Mutations in a minibinder against ribosomal protein uL24

The target was large ribosomal subunit protein uL24 from Deferribacterales.

Target sequence: MNVKLKLKTDDPVIVTTGKDKGTKSKVVKLDKADGKVICENVNVSKKHMKPNQFNPDGGIMDKPMPLNISNVAYYCSKCSKGVKLGIKVLESGKKVRFCRSCGEIIDKD

Starting binder sequence: PSAEELLERFLEYLEETGDTDNKELATEFFREYMKSERFRKLLEMAKNEEDMENMIFFLAKNFEAWKEERQ

Predicted starting complex, target first:
Amino acid sequence: MNVKLKLKTDDPVIVTTGKDKGTKSKVVKLDKADGKVICENVNVSKKHMKPNQFNPDGGIMDKPMPLNISNVAYYCSKCSKGVKLGIKVLESGKKVRFCRSCGEIIDKD
Amino acid sequence: PSAEELLERFLEYLEETGDTDNKELATEFFREYMKSERFRKLLEMAKNEEDMENMIFFLAKNFEAWKEERQ
């Protein structure tokens, strides 16, 4: 996949497709090589854990699972929607991300 | 597995499940558990991903109970 993703850990995102479409969340873990992302409380599977010496009571564990990065978009609070990000170079030479919808610079110094 | 690895994964799990505001409190909780020789020996016995997941889930459940007792 030739998707240039500009997402970073801790970015606000919104799920754009699937069972969690419309859910606002945050990037917790990002795997750019595999094109996967784990987002807070998104794509949650329930795993039955049998009692054992490490976990005597067992139980049902919530596990947010990886989802395709293409299934999320950066959530711009100013635009109140998922947006595409662009890169611009400041006069200092520093590259920063900006919201392509409203032009707001995302990265803080 | 090391105590540092378990703590890192416990904190990551809390973040993945939406409990991000409690990182410092969770670290305090974890350090109390690491005082127990029984718990340290249990960690040394963990051999695979399933064992680690059980320990992480156990910590998460007990962390919730521990927080409630402080209320």

All structures and binding effects described here were computed, and it would take experiments to confirm them.

1. F57L+K61N was predicted to bind worse than its parent, the starting design. In the binder's fourth helix, Phe57 lay across target Met49, Gly59, Ile60 and Met61, while Lys61 hydrogen-bonded to target Asn55 and the Gly58 backbone. Leucine no longer reached Ile60, and the shorter asparagine made neither bond. Either loss could have mattered, and the parent was kept.

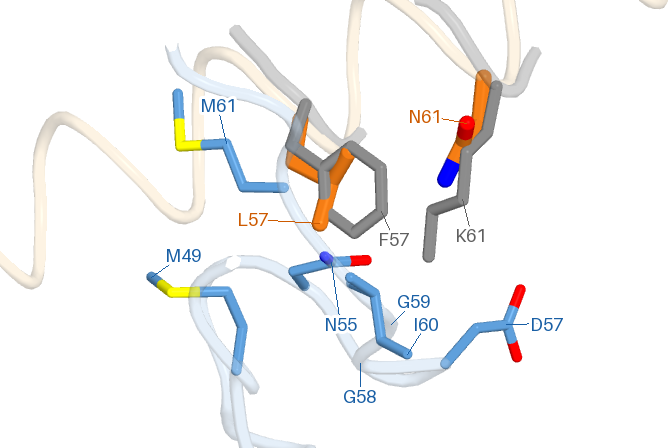
F57L+K61N near target Met49, Asn55 and Gly58 to Met61, with old side chains gray, new ones orange and target residues blue. Throughout, dashed lines are the polar contacts of just the one model drawn; the description keeps to bonds found in a majority of the models.

2. M45L+F57L was predicted to bind far worse. Binder Leu45 still touched target Phe54, and this time Leu57 kept the phenylalanine's partners. Elsewhere, binder Thr17 left target Pro64, and binder Asn54 lost its hydrogen bond to target Asn52. The recurrence of F57L suggested that a broad ring suited that site, although the contacts did not explain so large a drop.

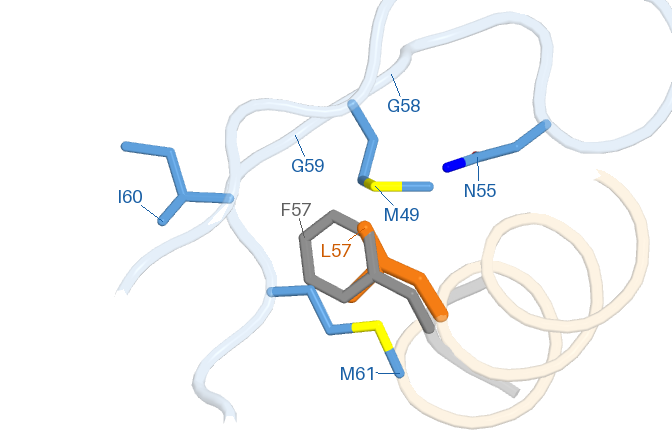
F57L beside target Met49, Gly59, Ile60 and Met61.

3. For Y13S+A46L+F58L, the prediction was far worse binding. The mutant could not be placed reliably on the target. In the parent, binder Tyr13 rested on target Met61 and hydrogen-bonded to the Asp62 backbone, Ala46 touched target Phe54, and Phe58 covered target Asn55 and Pro56. Removing aromatic surface from separate helices was a plausible cause.

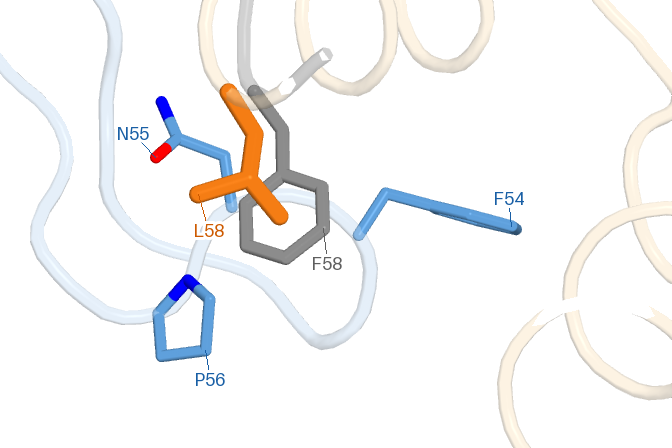
F58L with target Phe54, Asn55 and Pro56.

4. L42V+E53Y was also expected to bind far worse. Binder Glu53 had formed salt bridges with target Lys47 and Lys63, whereas tyrosine lay against target Met61 and Lys63 with no charge to offer. The smaller binder Val42 kept target Phe54 but lost Gln53. The missing salt bridges seemed the likelier cost, though the mutations were not tested apart.

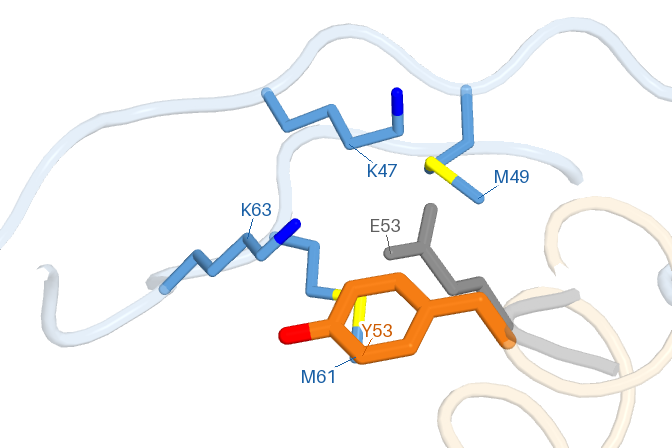
E53Y among target Lys47, Met49, Met61 and Lys63.

5. E16K+L42E+N54H gave a mutant predicted to bind far worse. No dependable bound structure emerged, leaving only the parent's contacts as a guide. The mutations reversed the charge beside target Val28, Ile38 and Pro64, put an acid next to the target's Phe54 ring, and replaced the asparagine that hydrogen-bonded to target Asn52 and Asn55. Any of these could have been disruptive.

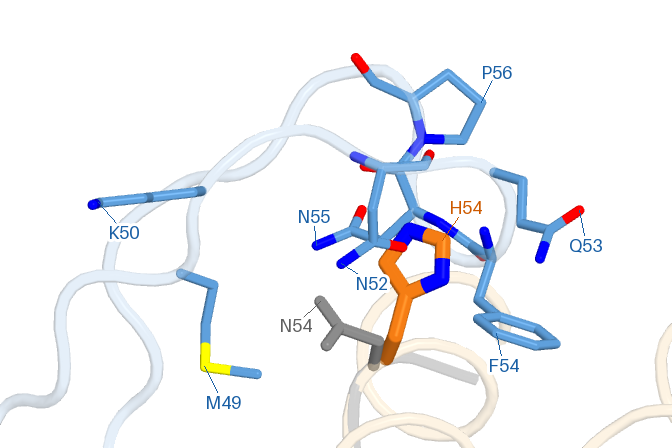
N54H, laid onto the parent's pose, near target Met49, Asn52, Phe54 and Asn55.

6. With Y13W+T20V+A46D, the design was predicted to bind far worse. Its position on the target was again uncertain. Binder Thr20 had only grazed target Lys26 and Glu40, so suspicion fell more on the other sites. Tryptophan might not have fitted the tyrosine's place by target Met61 and Asp62, and aspartate would have been costly to bury against target Phe54.

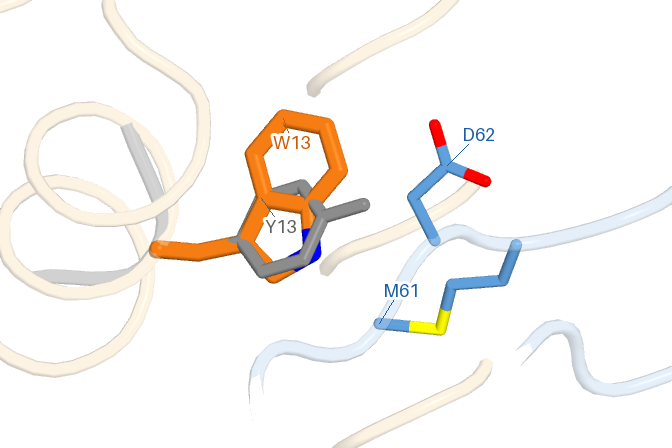
Y13W, overlaid on the parent's pose, beside target Met61 and Asp62.

7. E12D+A46G was computed to bind worse. Binder Asp12 preserved the salt bridge to target Lys29, but Gly46 lacked the methyl group that had touched target Phe54. Binder Asn54 also shifted from target Met49 toward Phe54. Lost nonpolar contact, or a more flexible binder loop, may have contributed.

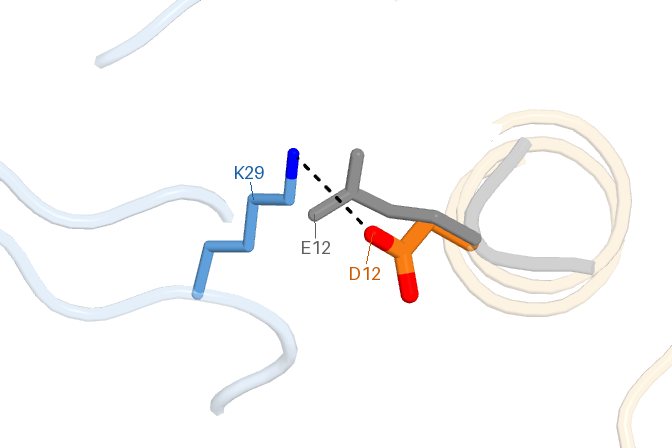
E12D next to target Lys29.

8. E16A+M45L+F58H was predicted to bind better, and it became the parent. Binder Ala16 gave up target Ile38 but still touched Val28 and Pro64, and kept its backbone hydrogen bond with target Asn41. Binder Leu45 stayed on target Phe54, and His58 on target Asn55 and Pro56. The contacts showed no obvious gain, and some hydrogen bonds were lost elsewhere. Removing a charge from a nonpolar patch was one possible benefit, but no single mutation could be credited.

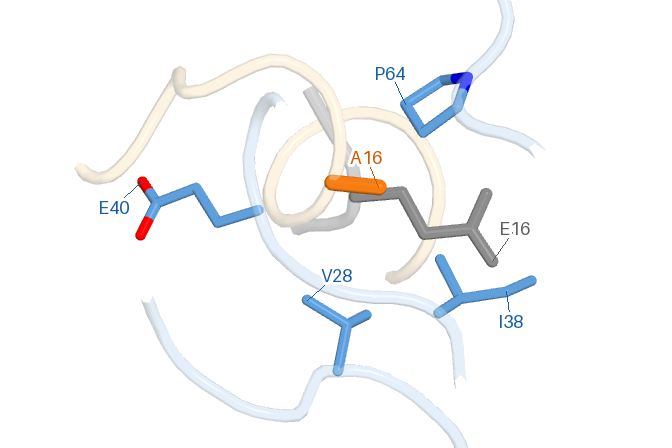
E16A with target Val28, Ile38, Glu40 and Pro64.

9. Y13N+H58W was predicted to bind far worse than this new parent. Binder Asn13 only skimmed the surface, losing the tyrosine's packing on target Met61 and its hydrogen bond to the Asp62 backbone. Binder Trp58 kept target Asn55 and Pro56 and reached Asp57 as well. That extra contact apparently could not make up for the missing tyrosine.

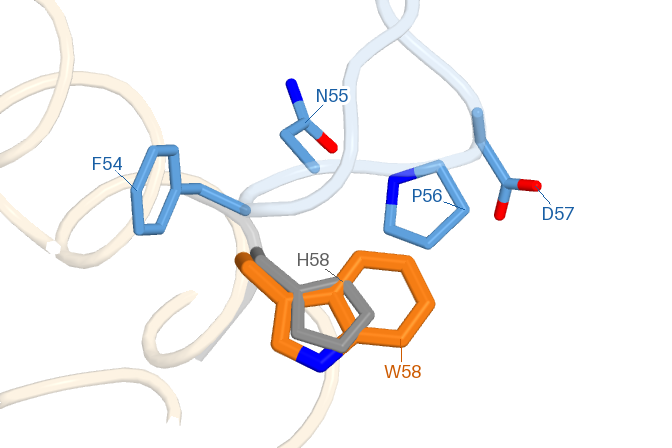
H58W alongside target Phe54, Asn55, Pro56 and Asp57.

10. For L42M+A46I, worse binding was predicted. Both new side chains still met target Phe54, although binder Met42 lost the leucine's contact with target Gln53. Since both remained hydrophobic, the difficulty may have been their shape or bulk around the ring.

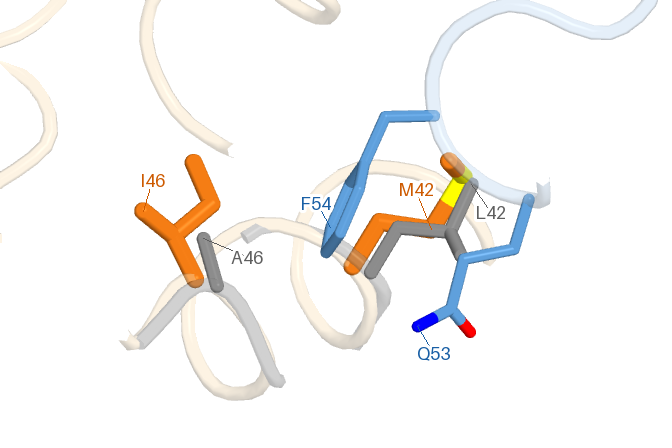
L42M+A46I around target Gln53 and Phe54.

11. E15Q+A46V was predicted to bind better and was carried forward as the parent. Binder Glu15 had formed a salt bridge with target Lys26 but also sat near the like-charged Asp10. Neutral glutamine shed both the attraction and the repulsion, stayed on target Val28 and hydrogen-bonded to target Glu40. Binder Val46 offered target Phe54 more nonpolar surface than alanine had. Nearby, binder Thr17 and Thr20 picked up target Asp62 and Glu40, respectively, though binder Asn54 left target Met49. Either mutation, or both, could have supplied the gain.

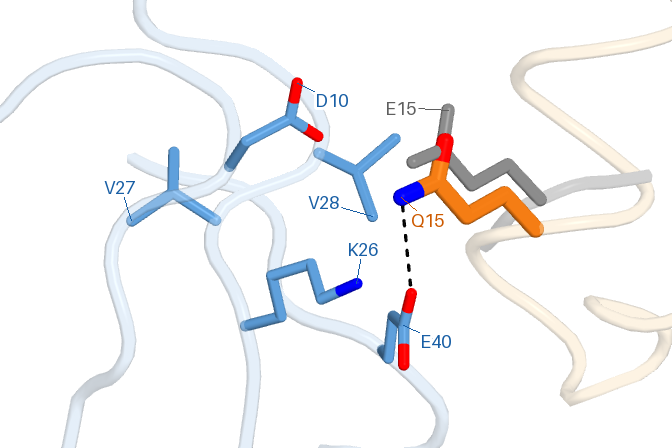
E15Q among target Asp10, Lys26, Val28 and Glu40.

12. L45Y+N54L+I56V was expected to bind worse than the updated parent. Binder Tyr45 stayed on target Gln53 and Phe54, while Val56 lost a faint contact with target Met61. Binder Leu54 gained target Met49 but could not reproduce the asparagine's hydrogen bond to target Asn52. The salt bridge from binder Glu53 to target Lys47 also disappeared, so the polar losses may have outweighed the added packing.

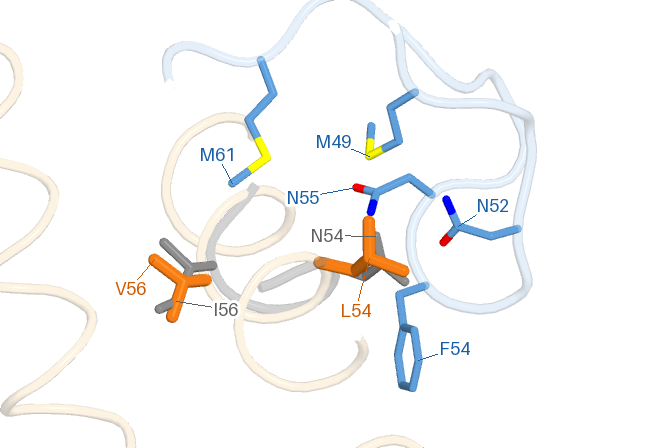
N54L+I56V near target Met49, Asn52, Phe54, Asn55 and Met61.

13. A16F+G18Y+D51V was predicted to bind far worse. Binder Phe16 traded target Val28 for Ile38, Tyr18 found no lasting partner, and Val51 touched target Phe54 as the aspartate had. Binder Tyr13 also lost its packing against target Asp62 and Pro64. Added bulk at the end of the first helix, or loss of the flexible loop glycine, might have changed how that helix sat.

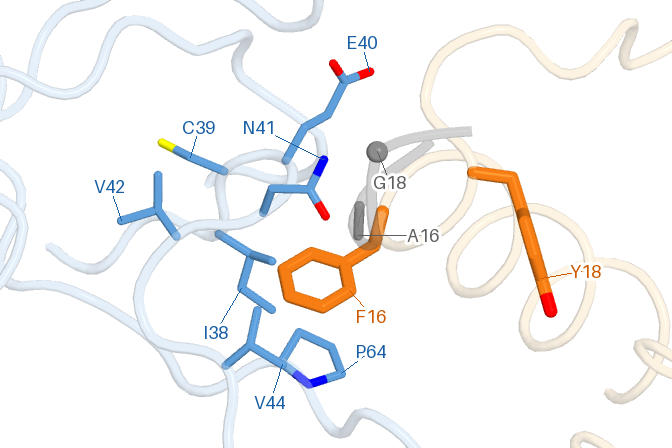
A16F+G18Y beside target Ile38, Glu40, Asn41 and Pro64.

14. With Q15D+L42Q+K61H, predicted binding was far worse. Binder Asp15 lost the hydrogen bond to target Glu40 and returned a negative charge to that area. Binder Gln42 set a polar group against target Phe54, and His61 lost the lysine's hydrogen bonds to target Asn55 and Gly58. Each change offered a plausible penalty.

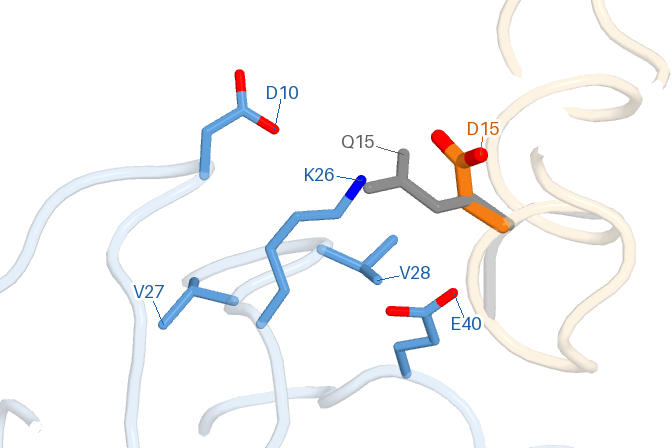
Q15D with target Asp10, Lys26, Val28 and Glu40.

15. Q15E+A16I was computed to bind far worse. Binder Glu15 recovered its salt bridge to target Lys26, but again approached target Asp10 and lacked the bond to Glu40. Binder Ile16 added target Ile38, yet Thr17 came away from target Asp62 and Pro64, and Thr20 from target Glu40. Charge repulsion or the larger, branched side chain may have unsettled these neighbors.

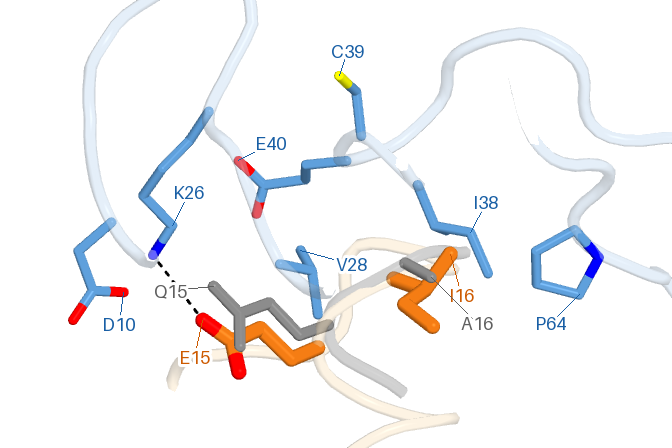
Q15E+A16I near target Asp10, Lys26, Val28, Ile38 and Pro64.

16. The prediction for E12I+Q15R+H58F was worse binding. Binder Arg15 formed salt bridges with target Asp10 and Glu40, which looked favorable. However, binder Ile12 could not pair with target Lys29, and Phe58 lost the hydrogen bond that histidine made in this parent to the target's Phe54 backbone. These losses could have masked a benefit from the arginine.

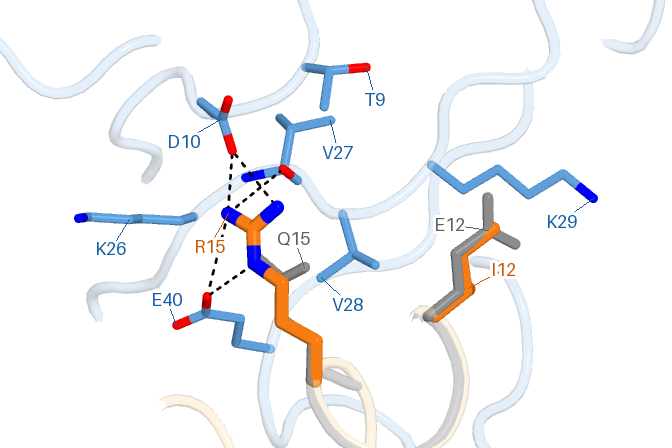
E12I+Q15R facing target Asp10, Val28, Lys29 and Glu40.

17. T17W+F57Y was predicted to bind far worse. Binder Trp17 kept target Asp62 but lost Pro64. Binder Tyr57 retained all of the phenylalanine's partners, yet nearby Lys61 lost its hydrogen bonds to target Asn55 and Gly58. The added hydroxyl may have disturbed that arrangement, although the bulky tryptophan could equally have been responsible for the drop.

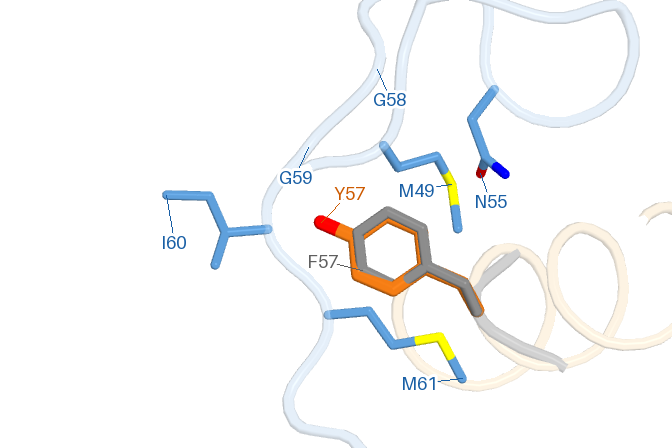
F57Y against target Met49, Asn55 and Gly58 to Met61.

18. E53R+F57M+K61Y was expected to bind far worse. Binder Arg53 exchanged the salt bridges with target Lys47 and Lys63 for a like charge beside Lys63. Binder Met57 held only target Met49 and Met61, and Tyr61 bonded to the target's Ile60 backbone in place of Asn55 and Gly58. The fourth helix thus appeared to lose both charge pairing and close packing.

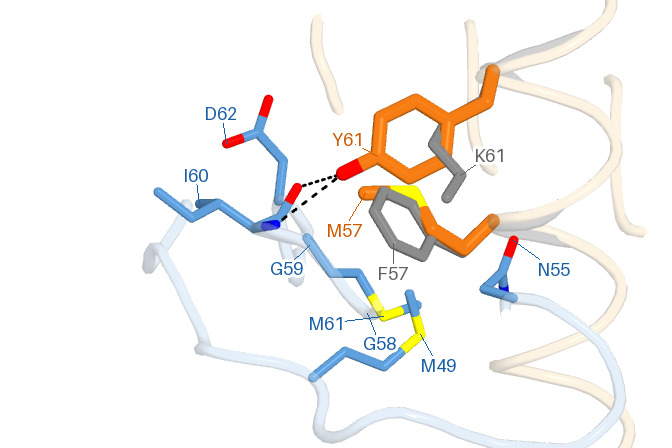
F57M+K61Y near target Met49, Asn55, Gly58, Ile60 and Met61.

The best design was mutant 11, which carried E15Q+E16A+M45L+A46V+F58H. It was predicted to bind far better than the starting design, and its interface was modelled with confidence.

Final binder sequence: PSAEELLERFLEYLQATGDTDNKELATEFFREYMKSERFRKLLELVKNEEDMENMIFHLAKNFEAWKEERQ

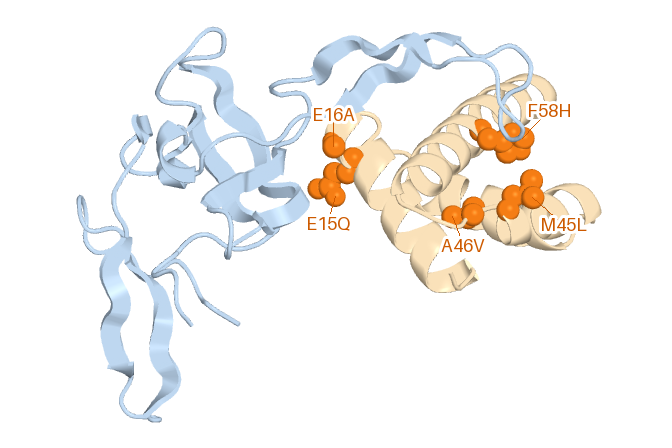
The whole final complex, with the target pale blue, the binder pale orange and the side chains changed from the start as orange spheres.

Taken together, the predictions favored a fourth binder helix with an acid, Glu53, facing target Lys47 and Lys63, and a plain aromatic ring, Phe57, across target Met49 and Gly59 to Met61. Around them, binder Asn54, His58 and Lys61 supplied hydrogen bonds to the target loop running from Asn52 to Gly58. The target's Phe54 ring was best surrounded by moderately sized hydrophobic side chains, namely binder Leu42, Leu45, Val46 and Met55, with Asp51 alongside.

On the binder's first helix, they favored Glu12 paired with target Lys29, Tyr13 on target Met61 and Asp62, and a neutral Gln15 bonded to target Glu40. Small residues, Ala16 and Thr17, suited the end of that helix where it met target Pro64.

Because every mutant combined mutations, the choices to avoid remained inferences. The predictions argued against replacing binder Tyr13, Glu53, Asn54, Phe57 or Lys61, placing an acid at binder position 15, adding bulk at positions 16 to 18, or putting polar side chains at 42 and 46. New contacts from larger side chains generally did not compensate for lost hydrogen bonds, salt bridges or neighboring packing.